# Editing a minibinder against a response regulator transcription factor

The target is a response regulator transcription factor, or possibly one domain of it.

Target sequence: MEHQQYKCMIIDDEPASHYVLQSYIEKNANLQLVKQCYNALEAMDYIRLHPVDLIFLDIDMPQMSGIEFLESIPQAPKTILTTAHSQYALKSYDYGVLDYLLKPISFPRFIKAIERFLSLYLPQEVELPPLGIQLKVGKETIEIQQDTINYIQSYGNYVKVFTCEKVHIVTTTTQEIVSLLAAQHFLRIHKSYVVNLTKITAYTEQDVSIQGVQIPIGITYKRELYNRLDKVE

Starting binder sequence: SAEELLEKVNDKRFKMMMIAKKAGVSEDELAKKVKEAIKGLVENGIENEEAFEKAMKKLEEIERELKEKLREKKAQ

Modelled complex:
Amino acid sequence: MEHQQYKCMIIDDEPASHYVLQSYIEKNANLQLVKQCYNALEAMDYIRLHPVDLIFLDIDMPQMSGIEFLESIPQAPKTILTTAHSQYALKSYDYGVLDYLLKPISFPRFIKAIERFLSLYLPQEVELPPLGIQLKVGKETIEIQQDTINYIQSYGNYVKVFTCEKVHIVTTTTQEIVSLLAAQHFLRIHKSYVVNLTKITAYTEQDVSIQGVQIPIGITYKRELYNRLDKVE
Amino acid sequence: SAEELLEKVNDKRFKMMMIAKKAGVSEDELAKKVKEAIKGLVENGIENEEAFEKAMKKLEEIERELKEKLREKKAQ
Repeated sequence: MEHQQYKCMIIDDEPASHYVLQSYIEKNANLQLVKQCYNALEAMDYIRLHPVDLIFLDIDMPQMSGIEFLESIPQAPKTILTTAHSQYALKSYDYGVLDYLLKPISFPRFIKAIERFLSLYLPQEVELPPLGIQLKVGKETIEIQQDTINYIQSYGNYVKVFTCEKVHIVTTTTQEIVSLLAAQHFLRIHKSYVVNLTKITAYTEQDVSIQGVQIPIGITYKRELYNRLDKVE
Repeated sequence: SAEELLEKVNDKRFKMMMIAKKAGVSEDELAKKVKEAIKGLVENGIENEEAFEKAMKKLEEIERELKEKLREKKAQ
């Protein structure tokens, strides 16, 4: 059971900004807050000695601004800038930052920035062939190519894996089988259903259609599903 | 509003970053192209409508070039 946590850091001279970002970071299982710095020099010292994947960097720091900080570090971590002043956001694009957040930072906007960061680490659908996964069916182990899977339905101690050819009954938990699947293509959209996003042919507020089958969307799953569907172009 | 216009630019920039990654275009090369495309917007401000439209048009041209490079890579 491996889950990826990205080491992130807050660099901001204002304690209130740290409180907000810290509370948002704690709600995201993919992020680990490893350091809080209240000025650029603290941050430079830390980054020289420790790996950091993502920084939340305030532009408006006394003595050394966030822009000056970026100029002083030749290979800065992926950076999300924060500022109260929209006029600085455009200039920040010169420095190849991932995103910017206007203060006061709303949670939905924070989530969008994190989704952008995480998407850098998702396998590219063009560059990755579908992987076979090994599933235990009865006493046998079979290999199933992920691109043949339409959806998966959970029944507690076992799941039904619906493919284009047949249905496989697999003794596993939903959590376990999801961990084997390419996250860029498979998403749990209901307590009882995991779908292959590439196989969805239509959707409504209540369900998705895969091969003519209507699959319900759980209320708590709607936001993530819509975010994933909006990013498909 | 200024926030809405900035988000439109940022959405376009991010889409281009993802295409550039797939096409094998370096982050430095993309950043230089974006910088040149938005230069007028930085000078005139985000709420200058003429500068905004020119910047978005230049960004769209860059996006088309990136998509073409990606298509050429897939054809190899």

All structures and binding effects described here are computed predictions, and none has been measured.

## Helix 1 and its neighbours

The first variant changes binder Glu7 to Phe, and it scores below the starting design. Glu7, in helix 1, forms salt bridges with target Arg109, Lys112 and Arg116. Phe rests against Arg109 and Lys112 but cannot pair with their charges, and binder Asp11 also loses its bridge to Lys112. A bulky nonpolar ring probably suits this basic patch poorly, and Glu7 stays.

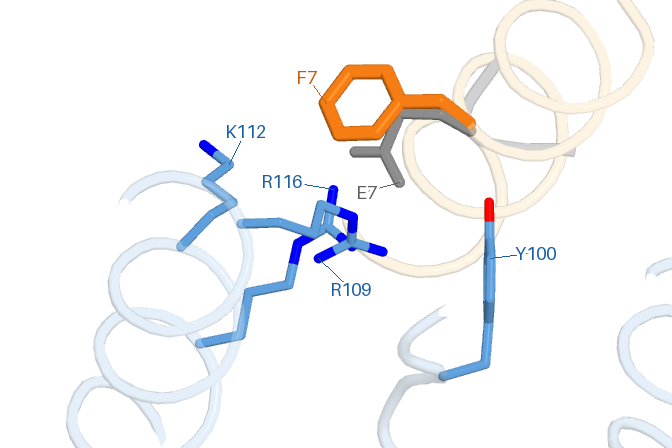
Glu7 to Phe near target Tyr100, Arg109, Lys112 and Arg116, with the old side chain in gray, the new in orange and target residues in blue. Dashes in these pictures mark polar contacts in a single prediction; the description keeps to bonds found in a majority of the models.

Changing Lys22 to Arg in helix 1 and Leu41 to Arg in helix 2 makes predicted binding weaker. Lys22 lies against target Gln124, which Arg only grazes. Leu41 makes a hydrophobic contact with target Leu90, whereas Arg finds no stable partner. Losing that leucine pairing is a plausible cost, though the edits are not tested separately. Neither is kept.

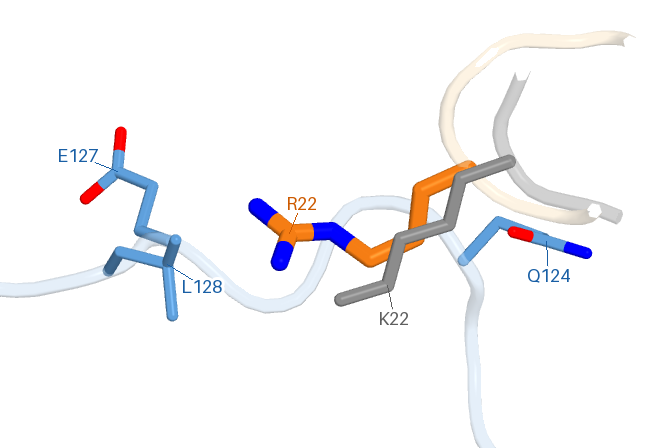
Lys22 to Arg, with target Gln124, Glu127 and Leu128.

With Leu6 to Tyr and Lys22 to Ala, both in helix 1, the modelled interface improves. Tyr6 keeps the leucine's contacts with target Ser86, Ala89 and Leu90, and trades Tyr100 for Gln87. Ala22 touches target Val126 instead of Gln124. Helix 3 also joins in, with binder Lys67 and Leu70 meeting target Leu128, and binder Arg71 meeting target Leu131.

The small alanine may let this hydrophobic target loop settle closer, but either edit could be responsible. Although binder Glu7 loses its bridges to target Lys112 and Arg116, this variant becomes the best design so far.

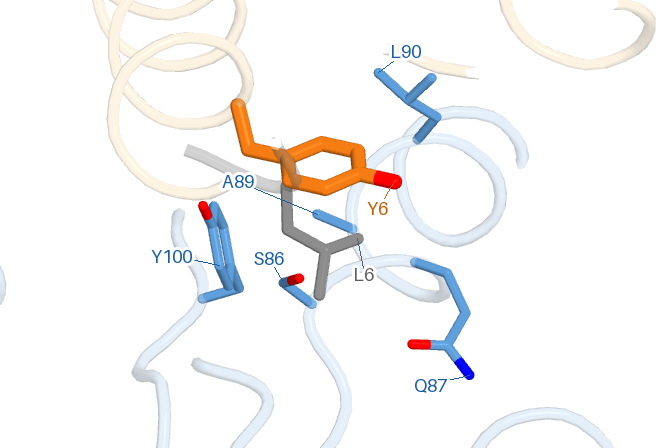
Leu6 to Tyr, with target Ser86, Gln87, Ala89, Leu90 and Tyr100.

The next variant combines Glu7 to Gln with Lys67 to Phe, and it is predicted to bind more tightly than the best design so far. Gln7 gives up the salt bridge to target Arg109 and instead hydrogen-bonds to and leans on target Tyr100. In helix 3, position 67 shifts from target Leu128 to Pro129, and proline is often a good partner for an aromatic ring. Binder Glu3 also gains hydrogen bonds to target Ser86 and Tyr100.

Both edits are carried forward, with their separate contributions unknown. Position 7 apparently need not be acidic, and Gln offers hydrogen bonding that the earlier Phe could not.

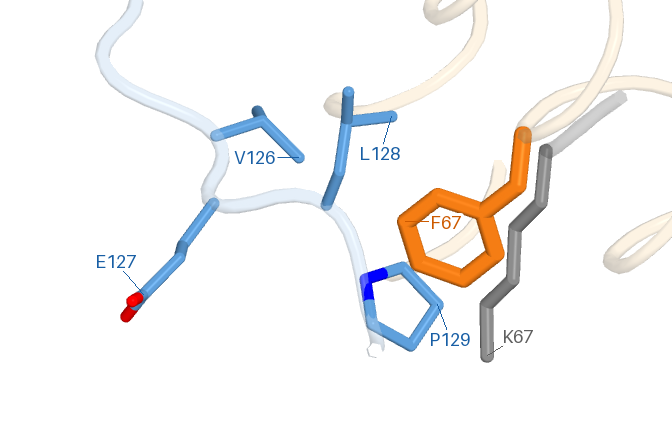
Lys67 to Phe, with target Val126, Glu127, Leu128 and Pro129.

## The middle of helix 1 and the facing side of helix 2

Asn10 to Gln, paired with Lys35 to Gln, ranks lower than the best design so far. In helix 1, Gln10 keeps the hydrogen bonds to target Tyr93 and Asp99 and adds one to the backbone of target Leu98, but binder Arg13 loses its own bond to that backbone. In helix 2, Gln35 still touches target Asp94 but lacks the lysine's salt bridge. The longer residue at 10 may disturb its neighbours, or the missing charge at 35 may matter. Both edits are dropped.

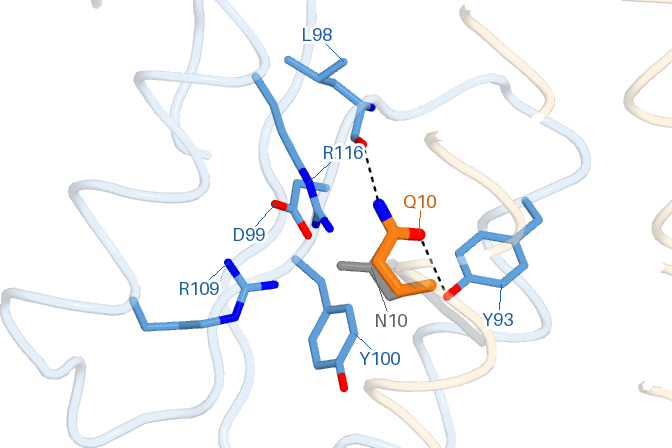
Asn10 to Gln, with target Tyr93, Leu98, Asp99, Tyr100, Arg109 and Arg116.

When Ile19 in helix 1 becomes Asn, the modelled interface deteriorates. Both side chains only brush target Val126, so the direct contacts do little to explain the result. Asn is more polar and less favorable in a helix, which may count against it here. Ile19 is retained.

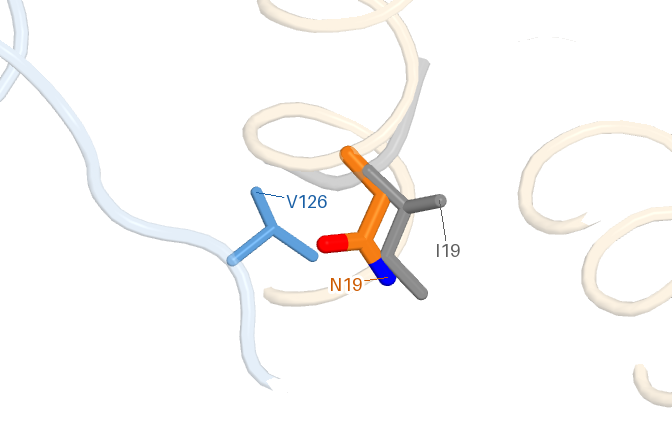
Ile19 to Asn, with target Val126.

Changing Lys35 to Tyr on its own makes predicted binding stronger. The salt bridge from this position to target Asp94 disappears, but the ring lies against both Asp94 and target Lys91. Further along helix 2, binder Ile38 gains contact with target Tyr93, and binder Val42 with Lys91. Broader packing along this target helix seems to be worth more than an exposed charge pair. Tyr35 joins the best design so far.

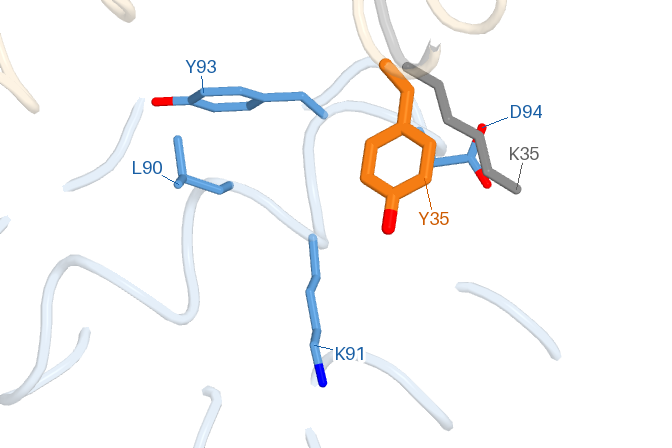
Lys35 to Tyr, with target Leu90, Lys91, Tyr93 and Asp94.

A variant with Asn10 to Ile and Arg13 to Gln scores far below the best design so far. Ile10 sits against target Tyr93, Asp99 and Tyr100 and bonds to Tyr93 through its backbone, but its nonpolar side chain cannot replace the hydrogen bond from Asn to Asp99. Gln13 still touches Tyr93 but loses the arginine's bonds to the backbone of target Val97 and Leu98. Binder Gln7 also leaves Tyr100 for target Arg109. Breaking up this polar network probably explains the large drop, and both edits are discarded.

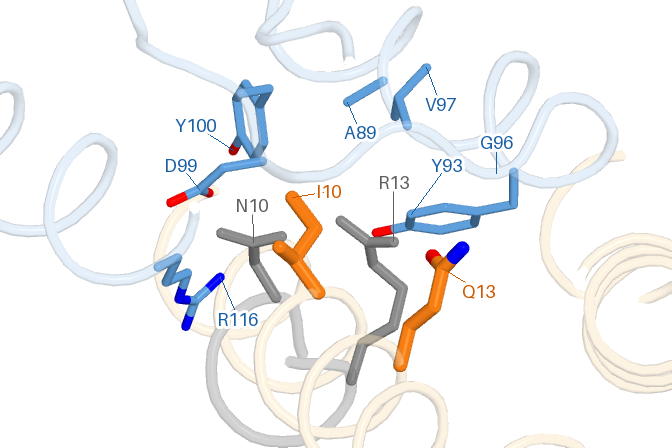
Asn10 to Ile and Arg13 to Gln, with target Ala89, Tyr93, Gly96, Val97, Asp99, Tyr100 and Arg116.

Arg13 to Gln appears again, now with Tyr35 to His, and the variant is predicted to bind more weakly. Once more the shorter Gln13 makes no hydrogen bonds to the backbone of target Val97 and Leu98. His35 hydrogen-bonds to target Asp94, but its smaller ring loses contact with target Lys91. The shared edit suggests that Arg13 matters, although neither variant isolates it. Arg13 and Tyr35 remain.

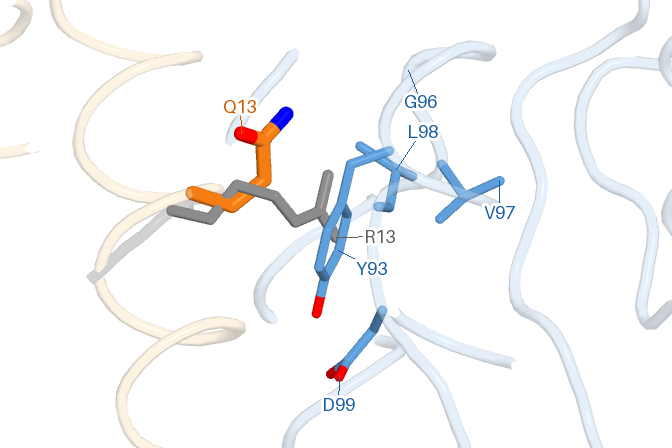
Arg13 to Gln, with target Tyr93, Gly96, Val97, Leu98 and Asp99.

## Positions across the three helices

Ile38 to Val together with Glu60 to Lys leaves predicted binding about the same. In helix 2, Ile38 nestles against target Leu90 and Tyr93, while the shorter Val scarcely reaches Tyr93. Binder Val34 picks up contact with Tyr93, which may compensate. Position 60, in helix 3, has no lasting target contact with either charge. The edits are not adopted.

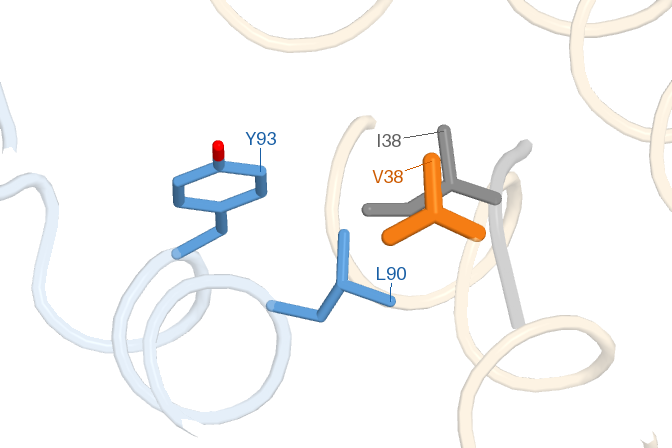
Ile38 to Val, with target Leu90 and Tyr93.

Lys57 to Asp and Glu60 to Ser, both in helix 3, give a variant that ranks about level with the best design so far. Lys57 only skims target Glu165, and neither replacement holds a target contact. Charge probably matters little this far from the main interface, and the existing residues stay.

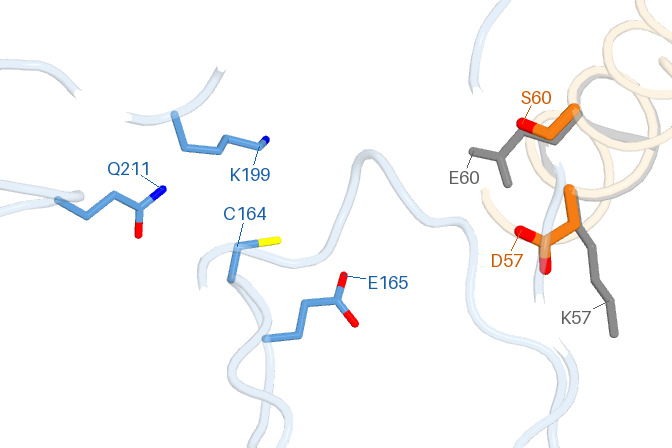
Lys57 to Asp and Glu60 to Ser, with target Cys164, Glu165, Lys199 and Gln211.

With Tyr35 changed to Arg, predicted binding is weaker. Arg restores a salt bridge to target Asp94 but loses contact with target Lys91, and binder Ile38 parts from target Tyr93. This roughly reverses the changes seen when Tyr replaced Lys. Both single edits therefore suggest that ring packing serves position 35 better than positive charge, and Tyr35 is kept.

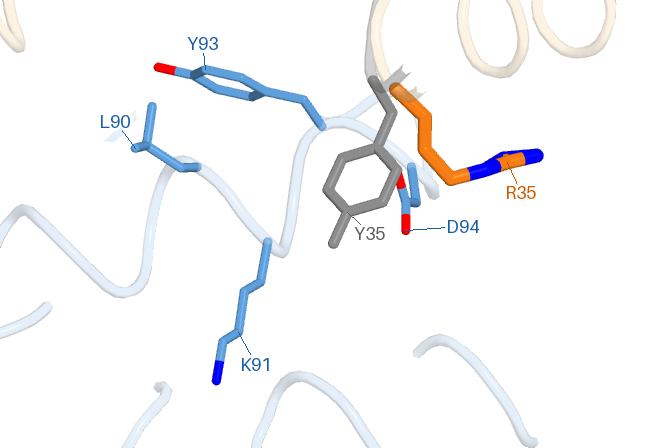
Tyr35 to Arg, with target Leu90, Lys91, Tyr93 and Asp94.

Changing Lys21 to Arg in helix 1 makes little difference to predicted binding. Arg keeps the contact with target Leu120 and adds a hydrogen bond to its backbone, but also brings a positive charge close to target Lys78. Attraction and repulsion may roughly cancel. Lys21 stays.

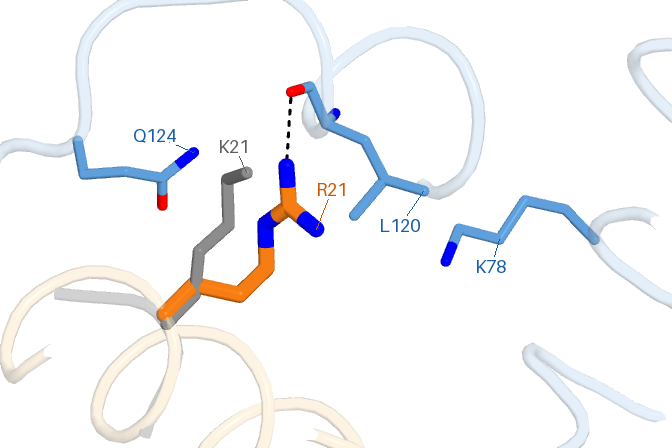
Lys21 to Arg, with target Lys78, Leu120 and Gln124.

Lys8 to Leu, also in helix 1, scores about the same as the best design so far. Neither side chain engages the target consistently, so the added hydrophobic surface presumably has nothing to bury itself against. The edit is set aside.

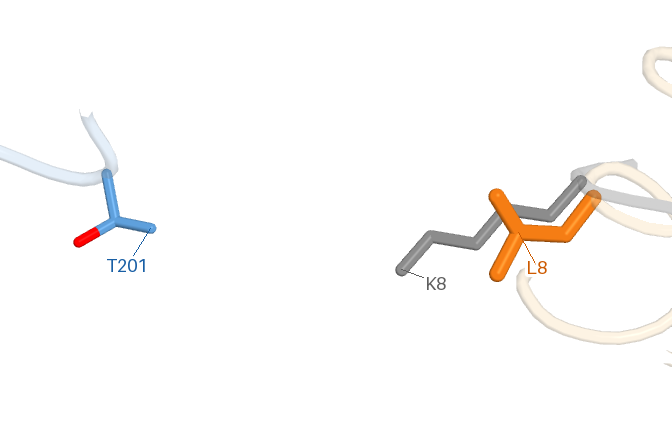
Lys8 to Leu, with target Thr201.

Replacing Leu70 with Ile in helix 3 leaves the ranking essentially unchanged. Leu70 touches target Val126 and Leu128, while Ile touches only Leu128. A similarly sized hydrophobic residue seems adequate here, but it offers no gain, and Leu70 is retained.

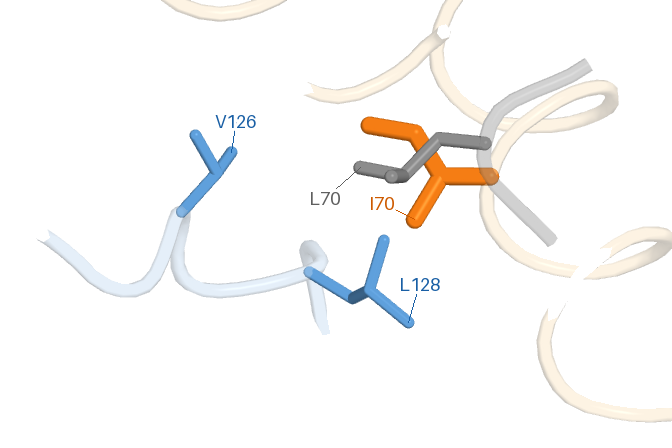
Leu70 to Ile, with target Val126 and Leu128.

## The whole interface

The best design overall carries Leu6 to Tyr, Glu7 to Gln, Lys22 to Ala, Lys35 to Tyr and Lys67 to Phe. It ranks far higher than the starting design, and its interface is modelled with confidence.

Final binder sequence: SAEELYQKVNDKRFKMMMIAKAAGVSEDELAKKVYEAIKGLVENGIENEEAFEKAMKKLEEIERELFEKLREKKAQ

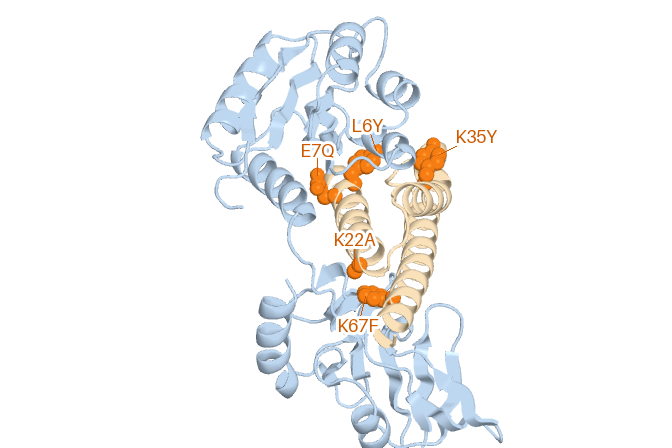
The final complex, with the target in pale blue, the binder in pale orange and side chains that differ from the start as orange spheres.

The predictions favor a polar core on helix 1. Binder Asn10 hydrogen-bonds to target Tyr93 and Asp99, and the long binder Arg13 reaches the backbone of target Val97 and Leu98. Binder Glu3 and Gln7 bond to target Tyr100, while the acidic binder Asp11 pairs with target Lys112 and Arg116. Alongside them, binder Phe14, Met17 and Met18 provide hydrophobic cover for target Leu98 and Leu120.

Against the target helix running from Ser86 to Asp94, the models prefer rings and nonpolar side chains: binder Tyr6, Tyr35, Ile38 and Val42. Tyr35 has the clearest support, because it is tested alone. Against the target loop from Val126 to Leu131, the favored design places a small Ala22 and hydrophobic Ile19, Phe67 and Leu70, with binder Arg71 and Lys74 bonding to the loop's backbone.

The predictions argue against Phe at binder position 7, Asn at 19 and a positive charge in place of Tyr35. With less certainty, since these edits come in pairs, they also discourage replacing Asn10 or Arg13 and putting Arg at 22 or 41. The edits tried at binder positions 8, 57 and 60, which have little or no target contact, bring no predicted gain.